A nanobody against a bacterial ribbon-helix-helix protein

The target is a ribbon-helix-helix domain-containing protein from bacteria, with the sequence: MLTTTRFLPPEAVMCDIYASTDPSLYQSVARSVRIGGVVTSIKVERHFWQILEDIAAEGGLSLPQFLTQLHDEVIERRGEIGNFASLLRVVCATYLNRQLKP

The starting nanobody, numbered sequentially along the chain like the target, is: QVQLQESGGGLVQPGGSLRLSCAASGSIFVLYRMGWYRQVPGKERELVATIVGRRNTDFADSARGRFTISRGNAKNTVYLQMNNLKPEDTAVYYCWSQPILDEDDETWGQGTQVTVSS

Computed backbone of the complex, before any changes:
Amino acid sequence: MLTTTRFLPPEAVMCDIYASTDPSLYQSVARSVRIGGVVTSIKVERHFWQILEDIAAEGGLSLPQFLTQLHDEVIERRGEIGNFASLLRVVCATYLNRQLKP
Amino acid sequence: QVQLQESGGGLVQPGGSLRLSCAASGSIFVLYRMGWYRQVPGKERELVATIVGRRNTDFADSARGRFTISRGNAKNTVYLQMNNLKPEDTAVYYCWSQPILDEDDETWGQGTQVTVSS
Repeated sequence: MLTTTRFLPPEAVMCDIYASTDPSLYQSVARSVRIGGVVTSIKVERHFWQILEDIAAEGGLSLPQFLTQLHDEVIERRGEIGNFASLLRVVCATYLNRQLKP
Repeated sequence: QVQLQESGGGLVQPGGSLRLSCAASGSIFVLYRMGWYRQVPGKERELVATIVGRRNTDFADSARGRFTISRGNAKNTVYLQMNNLKPEDTAVYYCWSQPILDEDDETWGQGTQVTVSS
């Protein structure tokens, strides 16, 4: 639908894009997820959950499988997990950025 | 640590085909850029093809149109299908991986020889 906004003044196009953003996308959502046999509560914005599900599906994994493998790899590389929610947001951003760059 | 094992190299006549396989272990395959480089003795390794995810592929000009790269997610395996092979494709082919979160942490396989000669 963004291409049809070409008939609007530039300022109106920016306002329409901003105003049409679904507020639920930045609603924080806590999910209980089984990571390696332990139920863990993770809280990130709904939009990031959608992206994480897309990443897992691209890898042929369920979301819990993806999160478990990511968790295990981070511990293997760094020795600790740290702020997992923050890491998940960075993973989403990096993954999307790689799809735009070779 | 990621471990990479190549297979599928060999001797083939010009115009022939080979399929290289690279088995990766210890990784979240979808979060890695994977690919193939090749090296002729006395020269630097050169890129042949890369893949991110299932479909984001890139090729060197020398490979474009003749080679395809694909990823078998269930087995953490990357394939390079090489068609219409030419003598100048003769080289050691290396599987390569690079985490998208840490581009300096690349890993190389042991290499597999491809020889194209009549």

Every structure and binding outcome described here is a computed prediction, and none has been measured.

The first mutant carries G26H in CDR1, and the calculation favors it over the starting design. The glycine only grazes the target's E73 and E76, and the histidine makes no lasting contact, so the contacts do not explain the gain. This mutant becomes the template, the best design so far, on which further mutations are made.

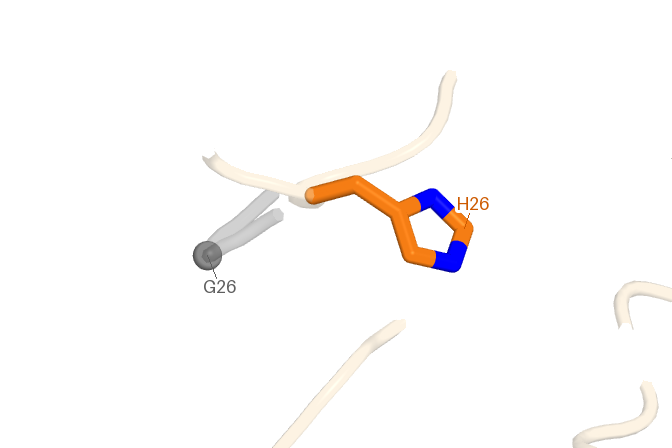
G26H is shown with the old side chain in gray and the new one in orange, while target residues, blue in these close-ups, are too distant to be drawn. The close-ups each come from a single predicted structure, whose polar contacts are dashed; only those that persist from model to model count as bonds in the text.

L101T, in CDR3, is strongly disfavored by the calculation. In the template, the leucine rests against V91 and T94 on a target helix, whereas the mutant cannot be placed on the target with confidence. Threonine is shorter and more polar, and probably cannot cover this largely nonpolar patch. The leucine stays.

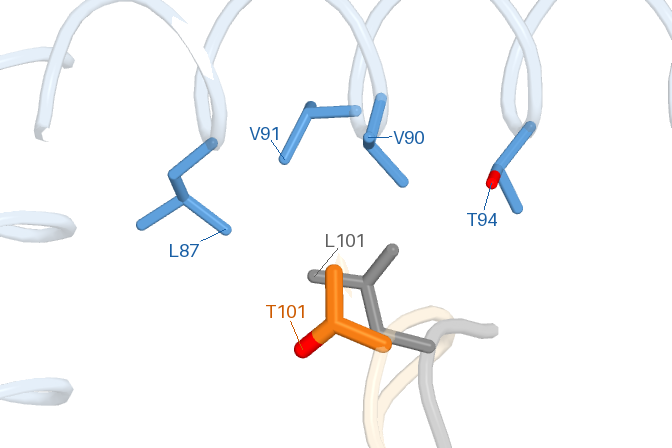
L101T is shown beside target residues L87, V90, V91 and T94.

The next mutant combines S27T and I28D in CDR1, and the calculation weighs heavily against it. The template's S27 hydrogen-bonds to the target's E73, and its I28 lies against the target's Q69, L70 and E73. The mutant has no reliable binding mode. An aspartate between a leucine and a glutamate would bring both a desolvation cost and charge repulsion, although the threonine may share the blame. Neither mutation is kept.

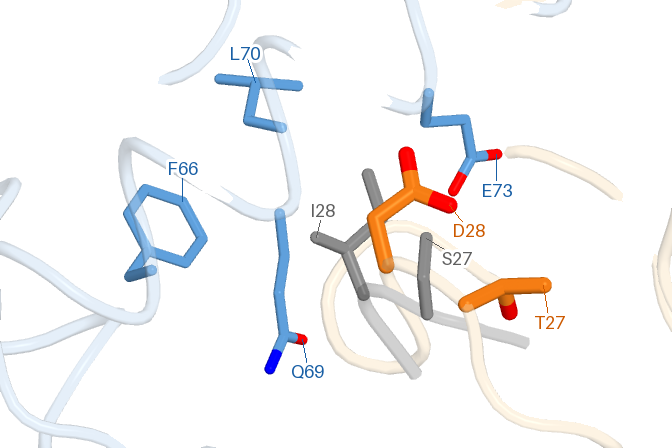
S27T and I28D are shown with the mutant laid onto the template's pose, near target residues F66, Q69, L70 and E73.

I28F, made alone, is also strongly disfavored. The isoleucine's fit against the target's Q69, L70 and E73 again gives way to an uncertain placement of the nanobody. Because phenylalanine is hydrophobic too, the site appears to select for size and shape, and a rigid ring may not fit where a compact branched chain does.

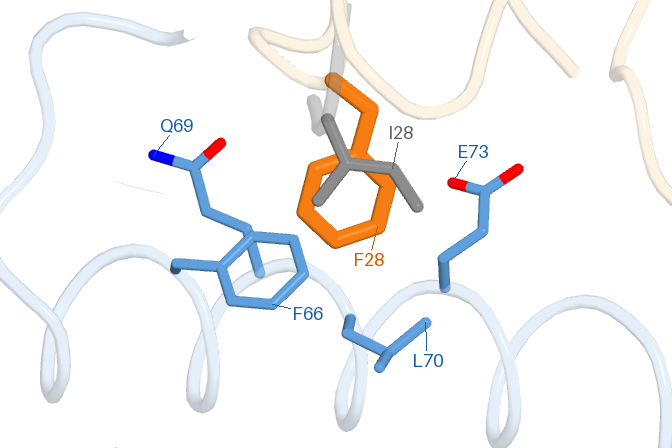
I28F is shown among target residues F66, Q69, L70 and E73.

With S27F in CDR1 and R54K in CDR2, the mutant is disfavored relative to the template. The phenylalanine gives up the serine's hydrogen bond to the target's E73 and merely brushes Q69. The lysine still lies against the target's E58 and bonds to it through its own main chain, but lacks the arginine's hydrogen bond to the E58 backbone. Either loss could matter, and both mutations are dropped.

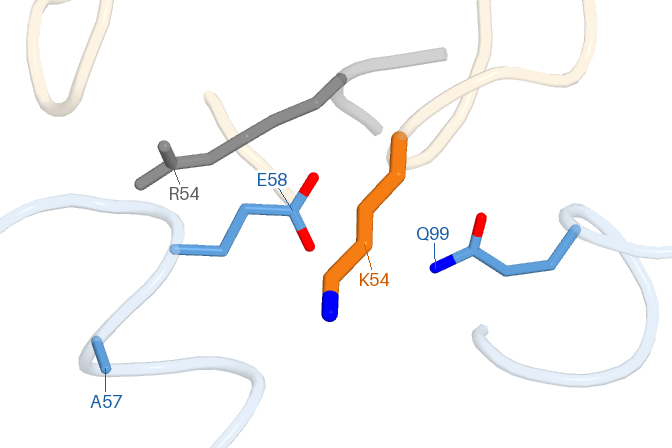
R54K is shown with target residues A57, E58 and Q99.

T57V, in CDR2, leaves the calculated outcome essentially unchanged. The threonine makes a main-chain hydrogen bond to the target's K101, while the valine has no persistent contact. That bond to the target's tail seems dispensable, as does the hydroxyl, given a side chain of similar shape. The template keeps its threonine.

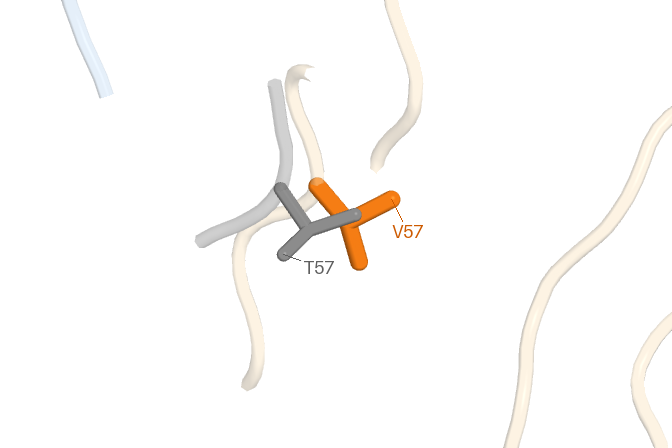
T57V is shown with no target residue near enough to be drawn.

V30I in CDR1 together with N56I in CDR2 is favored by the calculation. V30 touches the target's E58, G59 and Y95, and the longer isoleucine also reaches I55 and F66. At binder position 56, the asparagine's hydrogen bond to the backbone of the target's R98 disappears with no stable replacement, while the binder's neighboring R55 settles against the target's Q99. Fuller nonpolar packing is one possible explanation, but neither mutation is tested alone. Both enter the template.

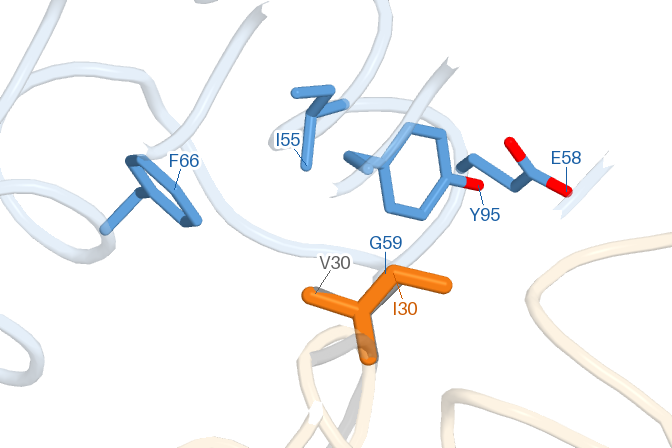
V30I is shown against target residues I55, E58, G59, F66 and Y95.

Pairing T57P in CDR2 with E103D in CDR3 gives a strongly disfavored mutant. T57, which in this template leans on the target's Q99, becomes a proline with no regular contact. The aspartate preserves the glutamate's salt bridge to the target's R98. Elsewhere, the binder's Q1 gains a main-chain hydrogen bond to the target's E76, but its S27 loses the bond to E73 and its V52 separates from R98. The pair is discarded.

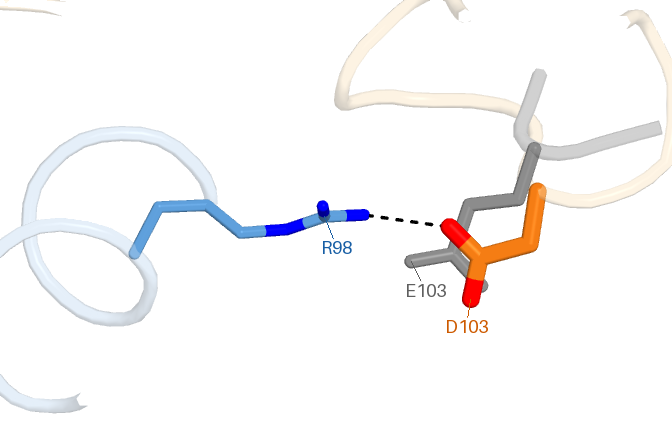
E103D is shown with the target's R98.

T57P by itself is likewise heavily disfavored, so the proline suffices for a setback of that size. The contact with the target's Q99 is again lost. Since valine at this position was tolerated without touching the target, the likelier cause lies in the binder's backbone: proline removes an amide hydrogen and restricts rotation, which may distort CDR2.

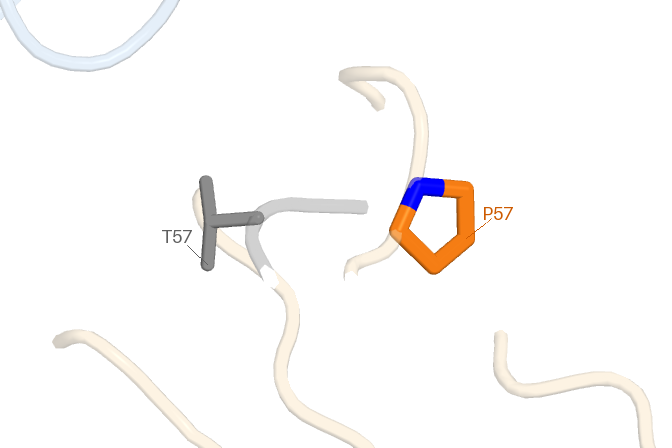
T57P is shown with the old binder laid onto the new pose and no target residue close enough to be drawn.

For V52T in CDR2 with P99N in CDR3, the calculation shows no real preference. V52 lies against the target's Y95, R98 and Q99, whereas threonine keeps only Q99 and adds a hydrogen bond to its backbone. The binder's P99 skims the target's R77, and the asparagine skims both E73 and R77. The binder's R54 gains packing against Y95 and Q99, and its R55 forms a salt bridge with E58. In exchange, CDR1 lets go of the target's E73 at S27, I55 at I30 and F66 at L31. Gains and losses appear to cancel, and the template stands.

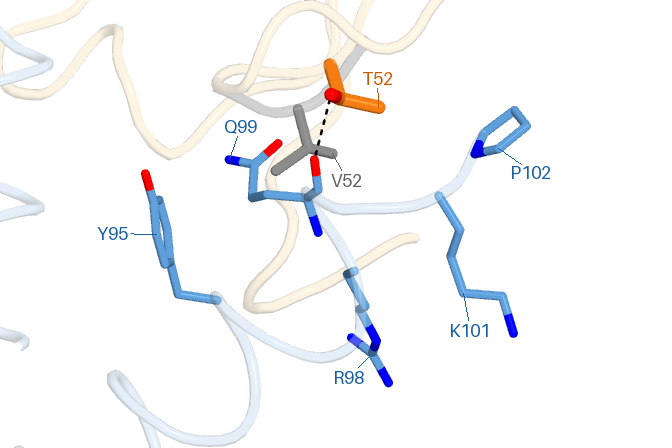
V52T is shown with target residues Y95, R98, Q99, K101 and P102.

V52T combined with R55G, both in CDR2, is disfavored. The threonine again trades the valine's broader packing for a hydrogen bond to the backbone of the target's Q99. The binder's G53 also bonds to Q99, and its R54 gains contact with Y95 and Q99. Glycine, however, loses the arginine's packing against Q99, and the binder's I30 parts from Y95. As V52T did no harm in the previous pairing, suspicion falls on R55G, which removes a positive charge and may loosen the loop. Neither is adopted.

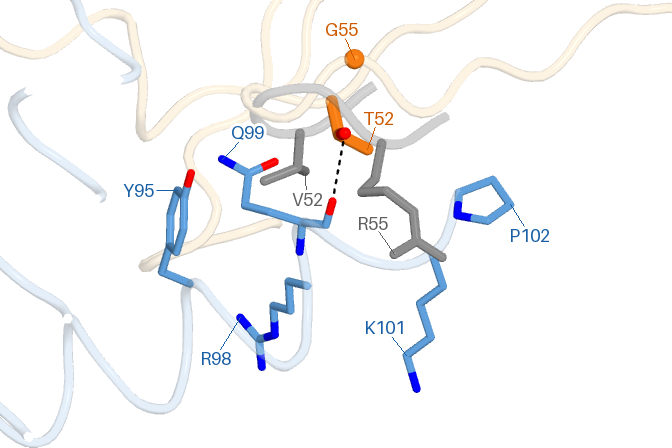
V52T and R55G are shown near target residues Y95, R98, Q99, K101 and P102.

The mutant with I30V in CDR1 and P99N in CDR3 comes out level with the template, which is retained. Valine now reaches the same target residues as isoleucine, namely I55, E58, G59, F66 and Y95, while the asparagine again adds only a glancing contact with E73 to the proline's with R77. Either branched side chain seems to serve at binder position 30, which cautions against crediting the earlier gain to V30I alone.

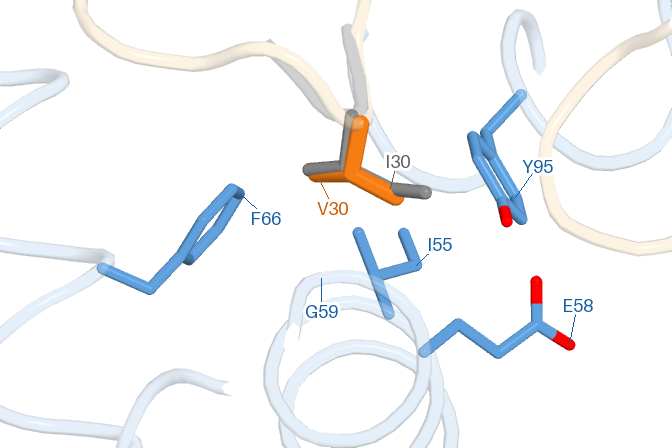
I30V is shown against target residues I55, E58, G59, F66 and Y95.

P99N with E103D, both in CDR3, is neither favored nor disfavored. The asparagine remains at the margin of the target's E73 and R77, and the aspartate, like the glutamate, forms a salt bridge with R98. That arginine apparently accepts a carboxylate on either length of side chain, consistent with the proline being responsible for the earlier result of T57P with E103D. The template is unchanged.

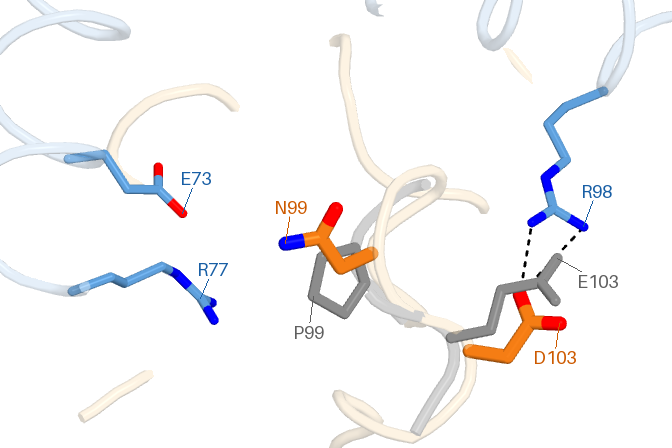
P99N and E103D are shown with target residues E73, R77 and R98.

H26G, which restores the original CDR1 glycine, is combined with V52T in CDR2, and the calculation favors the pair. Neither residue at binder position 26 holds on to the target. T52 once more gives up the valine's contacts with Y95 and R98 and bonds to the backbone of the target's Q99, and the main chains of the binder's I30 and G53 now bond to Q99 too. The binder's Q1 gains a main-chain bond to E76, while its S27, I30 and R55 lose contact with E73, Y95 and Q99, respectively. The network around Q99 may help, but V52T brought no gain with other partners and glycine was earlier the less favored residue at position 26, so the benefit belongs to the combination. Both mutations pass into the template.

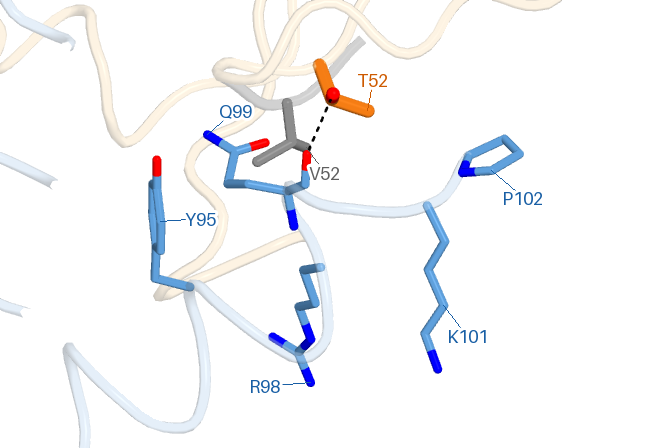
V52T is shown beside target residues Y95, R98, Q99, K101 and P102.

I30G and Y32Q, together in CDR1, are sharply disfavored. The template's I30 covers the target's I55, E58, G59 and F66 and makes a main-chain bond to Q99, while its Y32 hydrogen-bonds to E73 and R77. No dependable complex is predicted for the mutant. Glycine would leave the nonpolar patch bare, and glutamine may lack the tyrosine's reach and rigidity, but the effects cannot be separated. Both are rejected.

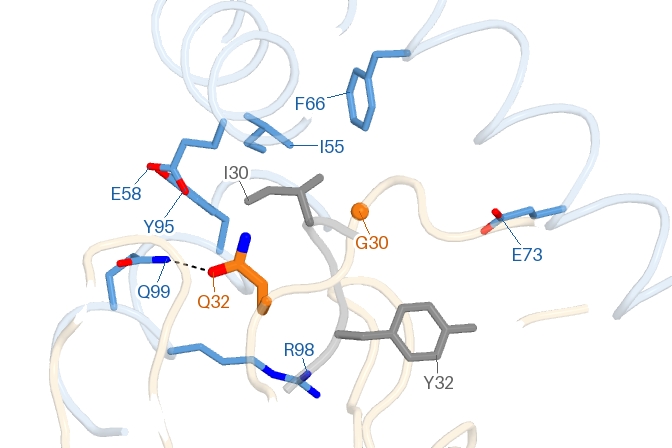
I30G and Y32Q are shown with target residues I55, E58, F66, E73, Y95, R98 and Q99.

Exchanging isomers in CDR3 through I100L and L101I is strongly disfavored by the calculation. Leucine at binder position 100 retains packing against the target's T94, Y95 and R98 and the main-chain bond to R98, but loses Q99. Isoleucine at position 101 keeps the target's V91 and loses T94. Composition is unchanged, so the position of the side-chain branch probably matters at one or both sites. The original order stays.

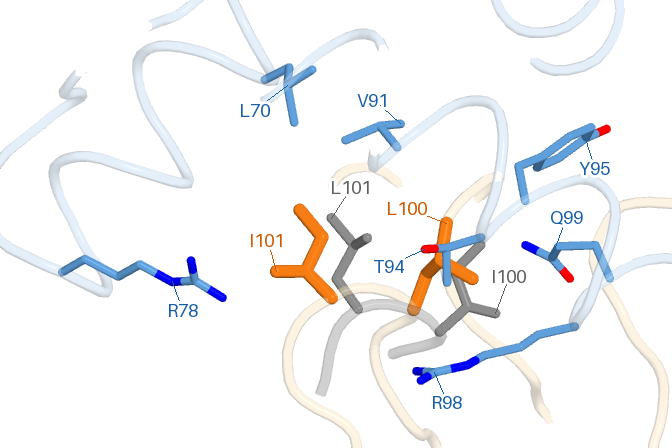
I100L and L101I are shown with target residues including V91, T94, Y95, R98 and Q99.

I56D, in CDR2, makes little difference to the calculation. In this template the isoleucine lies along the target's L100, K101 and P102, whereas the aspartate forms a salt bridge with R98. The binder's I30 regains the target's Y95, and its R54 packs against L96 and bonds to that residue's backbone, but its I30 and T52 release Q99. The loop seems to exchange one workable arrangement for another, and the isoleucine is kept.

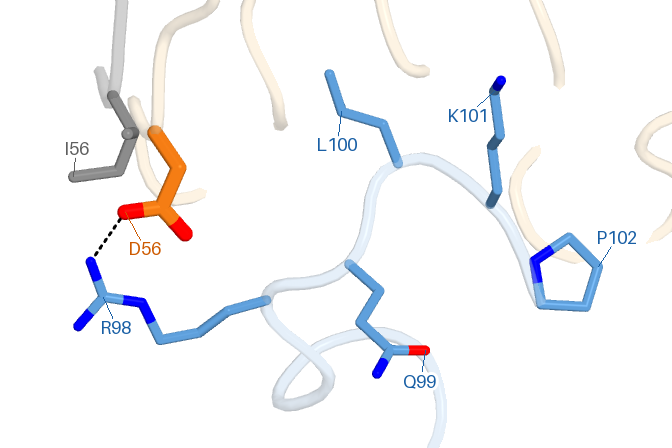
I56D is shown with target residues R98, Q99, L100, K101 and P102.

The best design overall is therefore the template produced by H26G with V52T, which differs from the start by V30I, V52T and N56I. The calculation favors it strongly over the starting nanobody and predicts its interface with confidence. Its sequence is: QVQLQESGGGLVQPGGSLRLSCAASGSIFILYRMGWYRQVPGKERELVATITGRRITDFADSARGRFTISRGNAKNTVYLQMNNLKPEDTAVYYCWSQPILDEDDETWGQGTQVTVSS

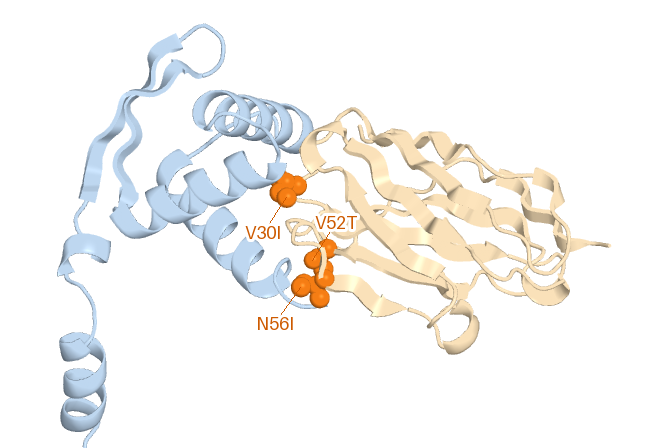
The whole final complex is shown with the target in pale blue, the binder in pale orange and the side chains that differ from the start as orange spheres.

For this target, the predictions favor closely fitted aliphatic side chains on the helices. The binder's I28 covers the target's F66, Q69 and L70, isoleucine or valine at position 30 covers I55, G59 and F66, and L31 meets F66 and V91. In CDR3, I100 lies on the target's T94, Y95 and R98, and L101 on V91 and T94.

Around this core, the favored design supplies complementary polar groups. The binder's Y32 bonds to the target's E73 and R77, its R54 and R55 pair with E58, its D102 and D105 pair with R77, and an acidic residue at position 103 meets R98. Its T52 and the main chains of I30 and G53 hold the target's Q99. Binder positions 56 and 99 appear more permissive.

The predictions argue against phenylalanine at binder position 28, threonine at 101 and proline at 57. They also disfavor, on the evidence of paired mutations only, aspartate at 28, stripping down I30 and Y32, swapping I100 and L101, and replacing the CDR2 arginines. On this surface, keeping a residue hydrophobic appears insufficient unless its shape also fits.